User: The target is threonine synthase from the Terrabacteria group: MRRWQGLVEEFKAHLPVNENTPKLTLNEGNTPLIHCENMSEILGIDLYVKYEGANPTGSFKDRGMVMAVTKAKEQGKKIVICASTGNTSASAAAYAARAGLKAIVVIPEGKIALGKLSQAVMYGAEIVSIEGNFDEALEIVKEIAKKWRNRACKLCQSI

The starting design is a 63-residue minibinder: MRIRRVAYTEDASLVEIDGKYYVLIKNGIAREKDGVEVLDTLRDANDVFIDTFIDLIREKYGL

How does it sit on the target?

Model: All structures and binding outcomes here are computed predictions, with no measurements behind them. Residues mentioned with numbers up to 63 are the binder's, and higher ones are the target's.

The binder's first strand and the loop after it run along a target strand, with backbone hydrogen bonds from Val6 to Glu131 and from Tyr8 to Ser129. Its helix lays Phe49, Ile50, Phe53, Ile54 and Ile57 across a surface that includes Ile104, Val128, Ile144 and Trp148. Around this patch, Asp47 and Asp51 form salt bridges with Lys147, Lys60 pairs with Glu126, and Tyr61 hydrogen-bonds to Lys102 and Glu126. Each trial modifies the best design so far, called the template.

User: After R4V, F53V and L63F, does the binder attach better?

Model: No, it is predicted to attach far less well. In the template, Arg4 pairs with target Glu131, Phe53 rests on Ile104, Val128 and Ile144, and Leu63 touches Lys78 and Ile79. The variant cannot be placed reliably. Valine may leave a hollow where the Phe53 ring sits, though any of the substitutions could contribute.

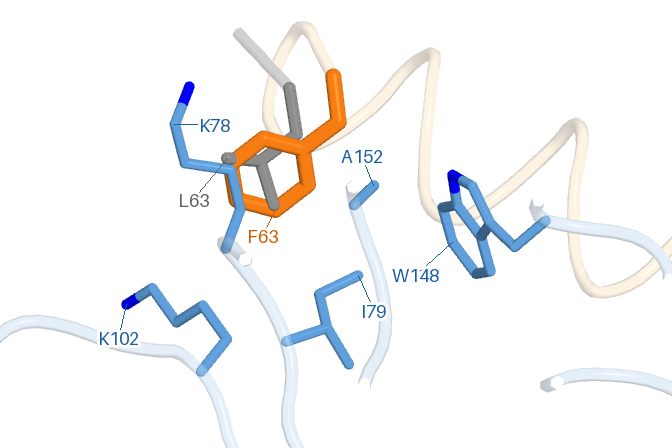
L63F near target Lys78, Ile79 and Trp148, with the old side chain gray, the new one orange and target residues blue. Only one of the repeated predictions is pictured each time, with dashes for its possible hydrogen bonds; the text follows the consensus of the predictions, so the two can differ.

User: Does the R4M, I50Y, D51S, F53I variant bind less or more avidly than the template?

Model: Far less avidly, by prediction, and its position is uncertain. Methionine and serine cannot keep the salt bridges to target Glu131 and Lys147. Tyrosine may also crowd the space Ile50 fills against Glu143, Ile144 and Lys147, while isoleucine lacks the broad face of Phe53.

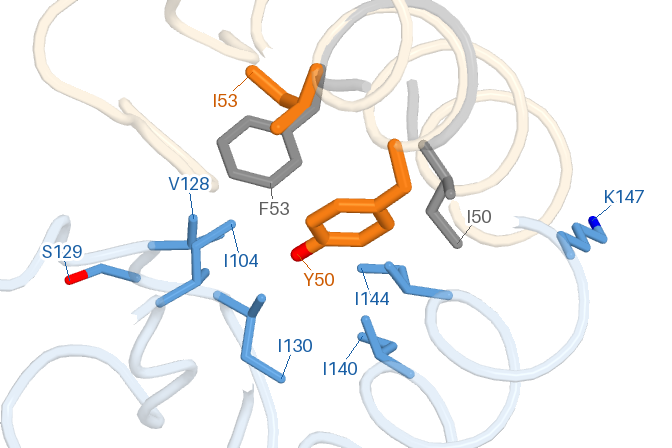
I50Y and F53I beside target Ile104, Val128, Ile144 and Lys147.

User: Is the set F49V, D51E, F53E and I54F affinity-enhancing, affinity-reducing or affinity-neutral?

Model: It is predicted to be strongly affinity-reducing. The template's Phe49 covers target Val128, Asp51 pairs with Lys147, and Ile54 fits against Ile144, Lys147 and Trp148. No dependable complex emerges for the variant. One likely cost is glutamate at 53, since burying a charge among hydrophobic side chains is unfavorable.

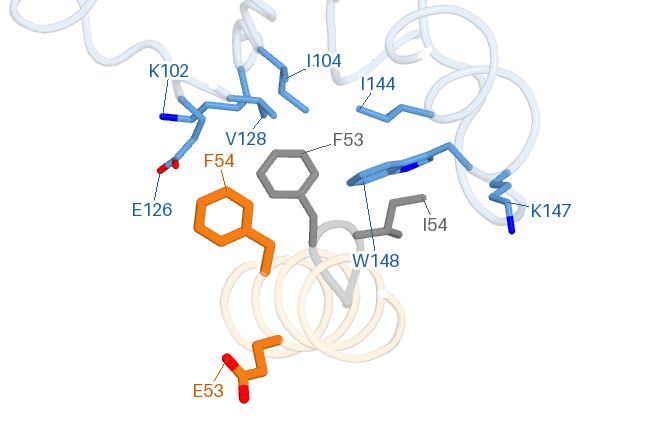
I54F and F53E near target Ile104, Val128, Ile144 and Trp148, with the variant laid onto the template's pose.

User: Will R4Y, V6E and T9V let the binder engage the target more strongly?

Model: No, the expected engagement is far weaker, with no trustworthy placement. Tyrosine gives up Arg4's salt bridge to target Glu131, and position 6, whose backbone bonds to that same glutamate, becomes acidic, so repulsion is plausible. Valine resembles Thr9, which touches Val128, but lacks its hydroxyl.

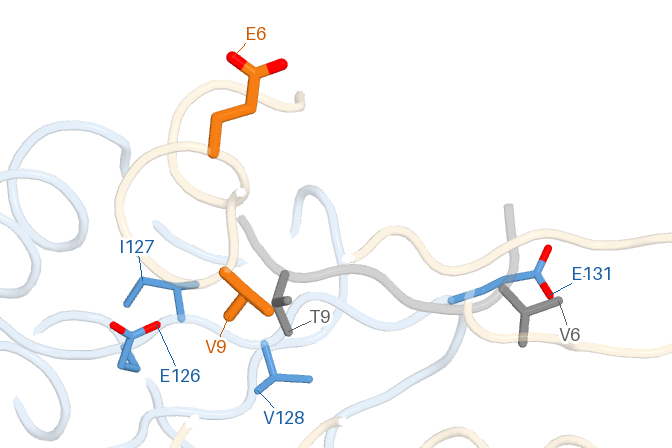
V6E and T9V near target Val128 and Glu131, with the variant overlaid on the template's pose.

User: Is attachment better after R5H, V6G, D47E and Y61N?

Model: No, modelled attachment is much poorer. The template's Arg5 pairs with target Glu109 and Asp47 with Lys147, while the variant's contacts are unresolved. Glycine may loosen the pairing strand, and asparagine is probably too short to replace Tyr61 against Lys102 and Glu126.

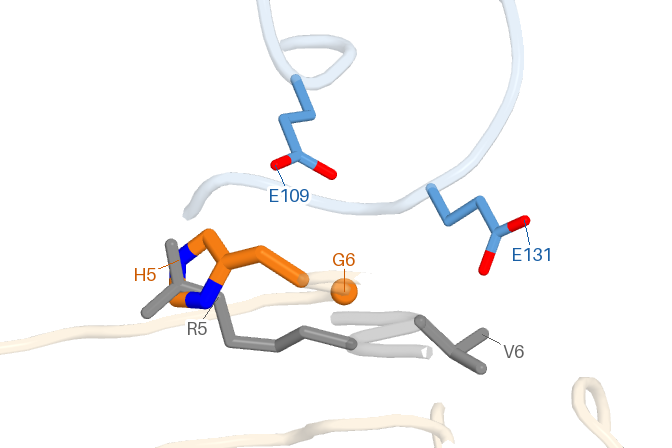
V6G and R5H beside target Glu109 and Glu131.

User: With E10I and A12L, is binding less or more avid?

Model: More avid, in the prediction, and this becomes the template. Glu10 lies near target Glu126, and isoleucine removes that pairing of like charges. Neither Ile10 nor position 12, before or after, holds a steady target contact. Relief of repulsion is a reasonable inference, although Leu12 might help the binder's own fold.

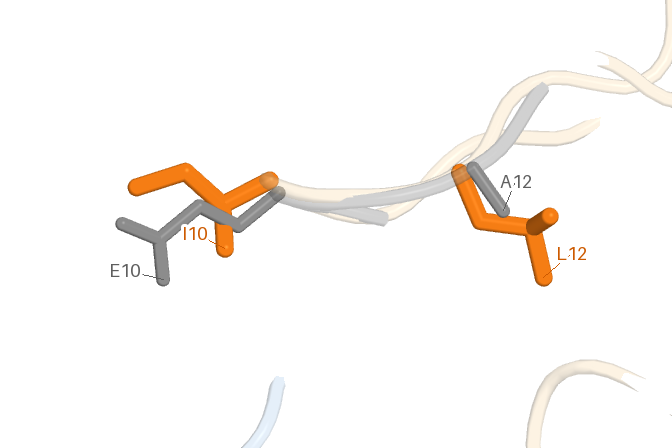
E10I and A12L, with no target residue close enough to draw.

User: How would you categorise D11G with N27D?

Model: As affinity-reducing, by computation. Neither position contacts the target steadily in either design. Elsewhere, Thr9 gains a hydrogen bond to the backbone of target Ile127 and Asp51 a salt bridge to Arg151, so the contacts do not explain the decline. Glycine may destabilize the binder's second strand.

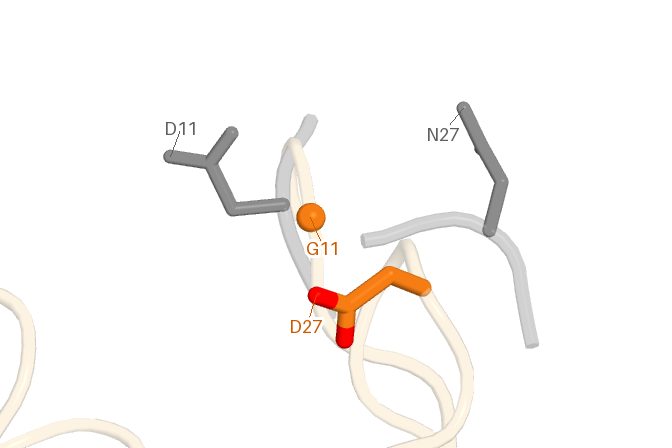
D11G and N27D, with no target residue in drawing range.

User: Will F53W, I54V, R58S and L63E strengthen engagement?

Model: No, predicted engagement is far weaker, and no convincing arrangement appears. Ile54, Arg58 and Leu63 all lean on target Trp148 in the template, and smaller or acidic replacements probably cover that ring poorly. Tryptophan may also be too large for Phe53's place.

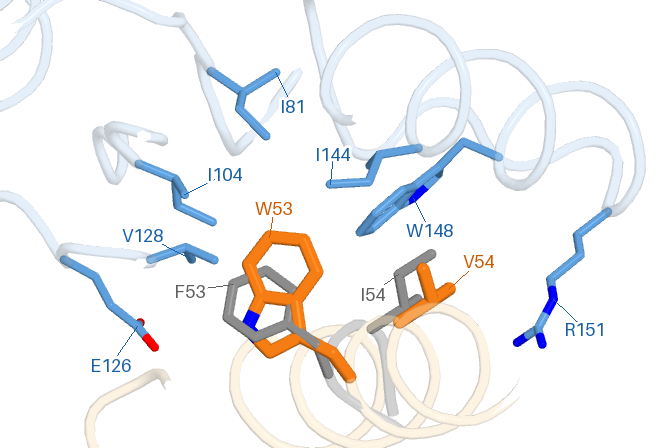
F53W and I54V among target Ile104, Val128, Ile144 and Trp148.

User: Does the binder attach better after T9F and Y61W?

Model: No, it is computed to attach far less well. Phe9 keeps threonine's contact with target Val128 and adds Glu126. Trp61 reaches Ile79 and Ile104 but loses tyrosine's hydrogen bonds to Lys102 and Glu126 while still lying against them. Covering charged groups without offering polar partners may cost more than the extra packing returns.

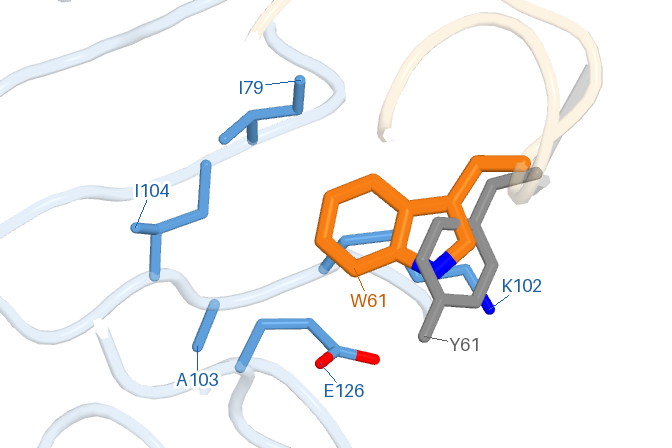
Y61W beside target Ile79, Lys102, Ile104 and Glu126.

User: Does the R5Y, V6Q, T9S, L39F variant bind less or more avidly?

Model: More avidly, as modelled, so these substitutions join the template. Where Arg5 only grazes target Glu109 and Glu131, Tyr5 settles on Ile130 and Ile140, a hydrophobic surface suited to a ring. The binder shifts along the target strand: the backbone at 6 now bonds to Ser129, Arg4's backbone takes over Glu131, and Arg2 gains a salt bridge there. Ser9 trades Val128 packing for a hydrogen bond to Glu126, while position 39 stays off the interface. The new alignment may underlie the gain, but no substitution is tested alone.

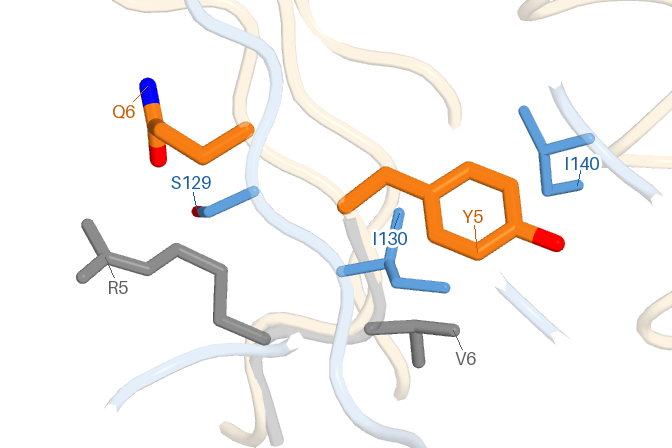
R5Y and V6Q near target Ser129, Ile130 and Ile140, with the old binder laid onto the new pose.

User: Which category fits Y5R, Q6P, N46K and F53Y?

Model: Sharply affinity-reducing, in the prediction, with no reliable docking. Proline lacks the amide hydrogen used in strand pairing, which probably disrupts the bond to target Ser129. The variant also removes Tyr5's ring from Ile130 and Ile140, replaces Asn46, a hydrogen-bond partner of Glu143, and adds a hydroxyl at Phe53's hydrophobic site.

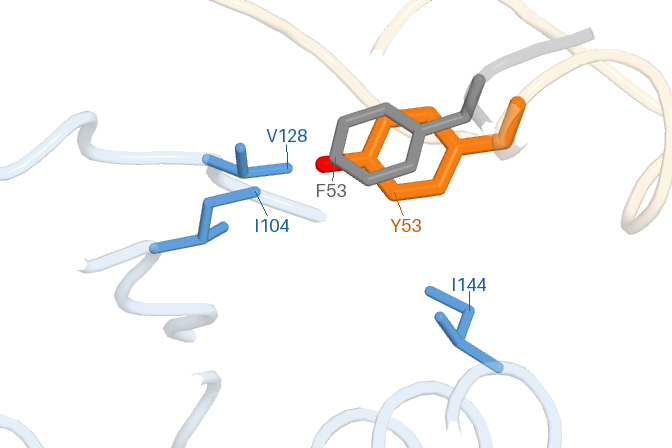
F53Y among target Ile104, Val128 and Ile144.

User: Will R43D, N46R and D55E make the binder engage more strongly?

Model: No, about as strongly by prediction, so the template stays. Positions 43 and 55 lose their salt bridges to target Glu143 and Arg151 respectively. Arg46 replaces asparagine's hydrogen bond to Glu143 with a salt bridge and touches Ile140, which may offset those losses.

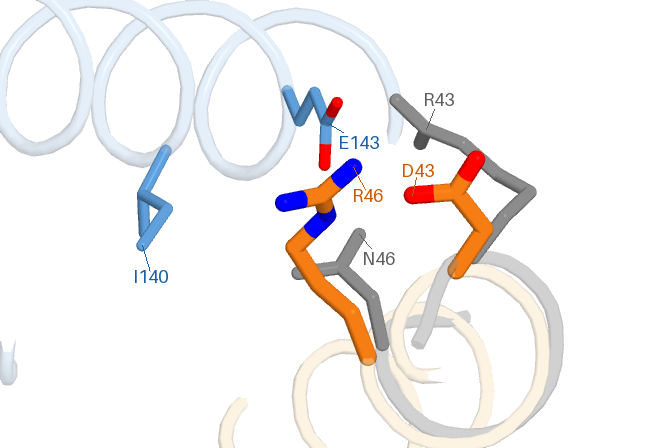
N46R and R43D beside target Ile140 and Glu143.

User: After Y5V, I50R, D51E and I54V, does it attach better?

Model: No, it is expected to attach much less well, and its placement is unclear. Valines offer less surface than Tyr5 on target Ile130 and Ile140, or Ile54 on Trp148. Arginine at 50 would bring positive charge toward Ile144 and Lys147, and lengthening Asp51 could disturb its pairing with Lys147 and Arg151.

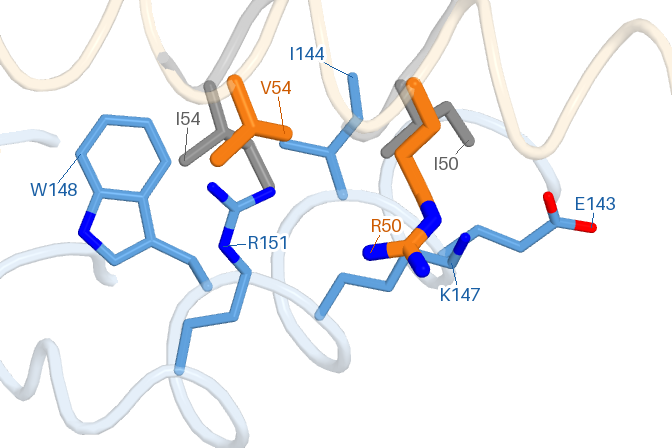
I50R and I54V near target Ile144, Lys147 and Trp148, with the variant superposed on the template's pose.

User: Is binding less or more avid with V38A, F49W and D55E?

Model: More avid, by computation, and this is the new template. Trp49 lies on target Val128 as phenylalanine does, and its larger ring may cover it better. Position 38 has no steady contact either way, Glu55 gives up the salt bridge to Arg151, and Asp51 loses a backbone hydrogen bond there. Tryptophan is a plausible contributor, but its effect is not isolated.

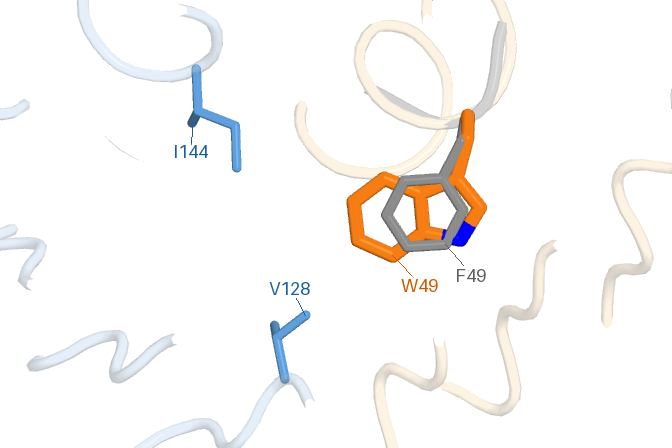
F49W beside target Val128 and Ile144.

User: How do you classify A30V with G62N?

Model: As affinity-neutral in the prediction, so neither is kept. Position 30 is in a binder strand and 62 in a loop, both without lasting target contact before or after.

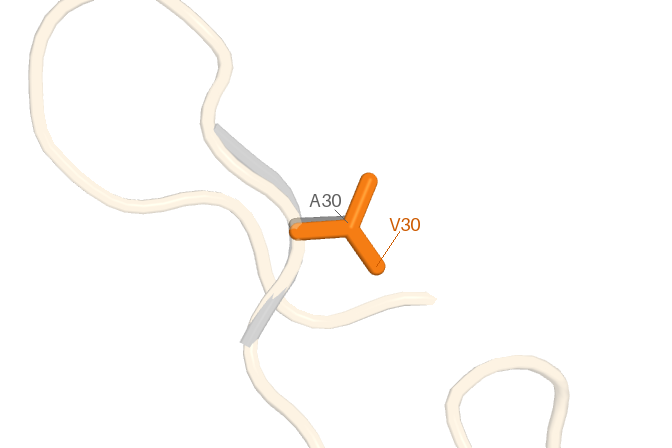
A30V, with no target residue near enough to show.

User: Will V15I, E32N and G62N give stronger engagement?

Model: No, modelled engagement is about the same, and the template stands. These strand and loop positions stay off the interface with either set of side chains.

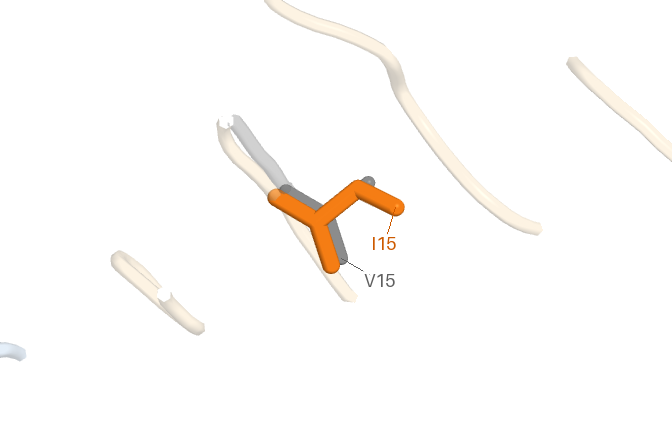
V15I, with no target residue close enough to appear.

User: Do Q6L and W49F make the binder attach better?

Model: No, predicted attachment is far worse. Phe49 still touches target Val128, but the strand slips back toward its earlier alignment. The backbone at 6 bonds to Glu131 instead of Ser129, and Arg2's salt bridge and Arg4's backbone bond to Glu131 disappear. Both the slip and the smaller ring may contribute.

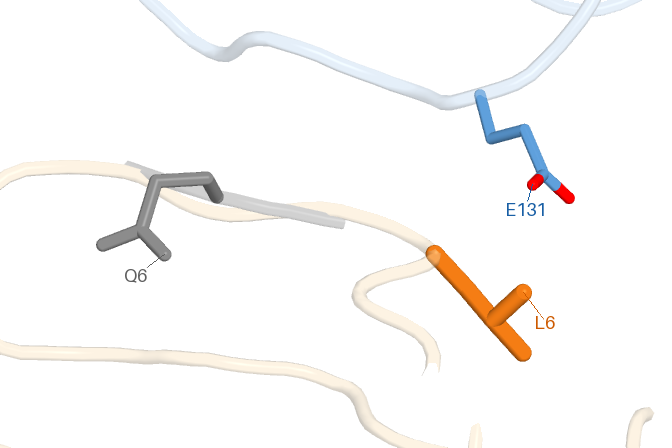
Q6L near target Glu131, with the old binder laid onto the new pose.

User: Does the I50M, R58M variant bind less or more avidly?

Model: About equally avidly, as computed, so it is not carried forward. Met50 keeps isoleucine's contacts with target Glu143 and Ile144 and adds Ile140 and Lys147. Met58 lies on Trp148 as arginine does, suggesting that a long side chain matters more there than charge.

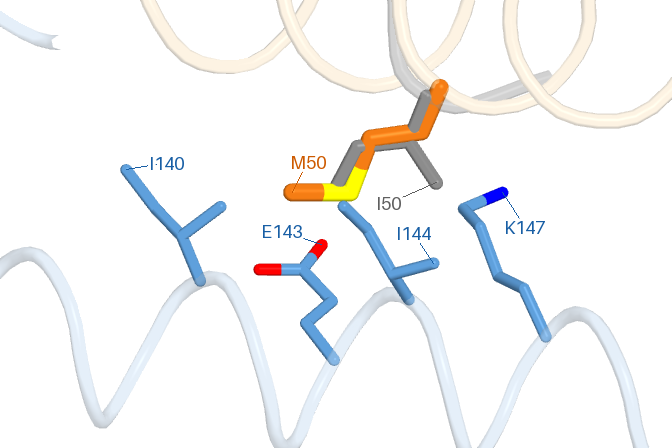
I50M among target Ile140, Glu143, Ile144 and Lys147.

User: What category do I3L and Y8H fall into?

Model: Affinity-neutral, by prediction, leaving the template unchanged. Either residue at 3 only brushes target Glu131. His8 keeps tyrosine's backbone bond and packing with Ile127, and exchanges packing on Ser129 for a hydrogen bond, apparently an even trade.

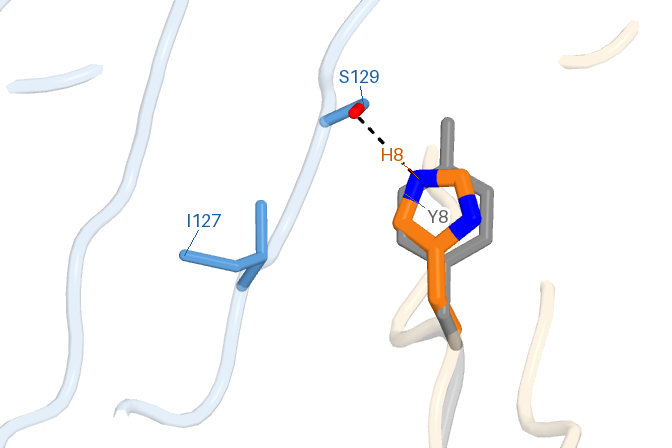
Y8H beside target Ile127 and Ser129.

User: Which design comes out best overall?

Model: The best is the last template: MRIRYQAYSIDLSLVEIDGKYYVLIKNGIAREKDGVEAFDTLRDANDVWIDTFIELIREKYGL

It carries R5Y, V6Q, T9S, E10I, A12L, V38A, L39F, F49W and D55E, and is predicted to bind far better than the starting design.

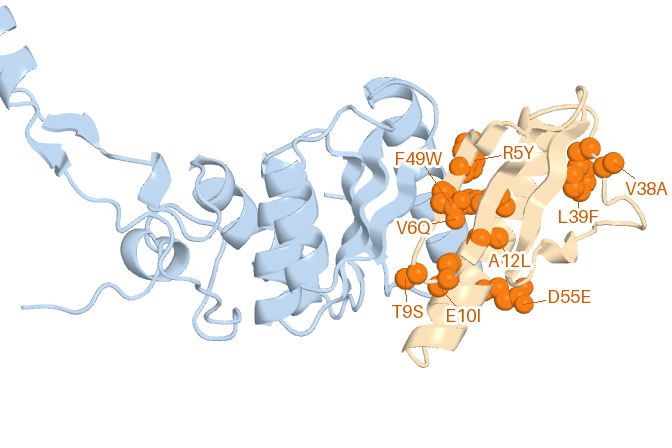
The whole final complex, with the target pale blue, the binder pale orange and side chains that differ from the start as orange spheres.

User: What does this target want from a binder?

Model: The predictions favor a paired strand beside a hydrophobic helix face, though the roles of single residues are inferred from grouped substitutions. The backbone at binder positions 4, 6 and 8 pairs with target Glu131, Ser129 and Ile127. That alignment goes with arginines at 2 and 4 for Glu131, an aromatic ring at 5 for Ile130 and Ile140, glutamine at 6, a small hydroxyl side chain at 9 for Glu126, and no acid at 10.

On the helix, they favor a large aromatic at 49 over Val128, phenylalanine at 53 against Ile104, Val128 and Ile144, isoleucine or methionine at 50, and isoleucines at 54 and 57 with a long side chain at 58 around Trp148. Polar partners line the rim: 43 or 46 for Glu143, Asp47 and Asp51 for Lys147, Lys60 for Glu126, and Tyr61 for Lys102 and Glu126.

They disfavor variants that put charge at 50 or 53, replace Phe53 or Ile54, introduce glycine or proline into the strands, or trade the hydrogen bonds of Tyr61 for bulk. Added contacts alone do not ensure better predicted binding.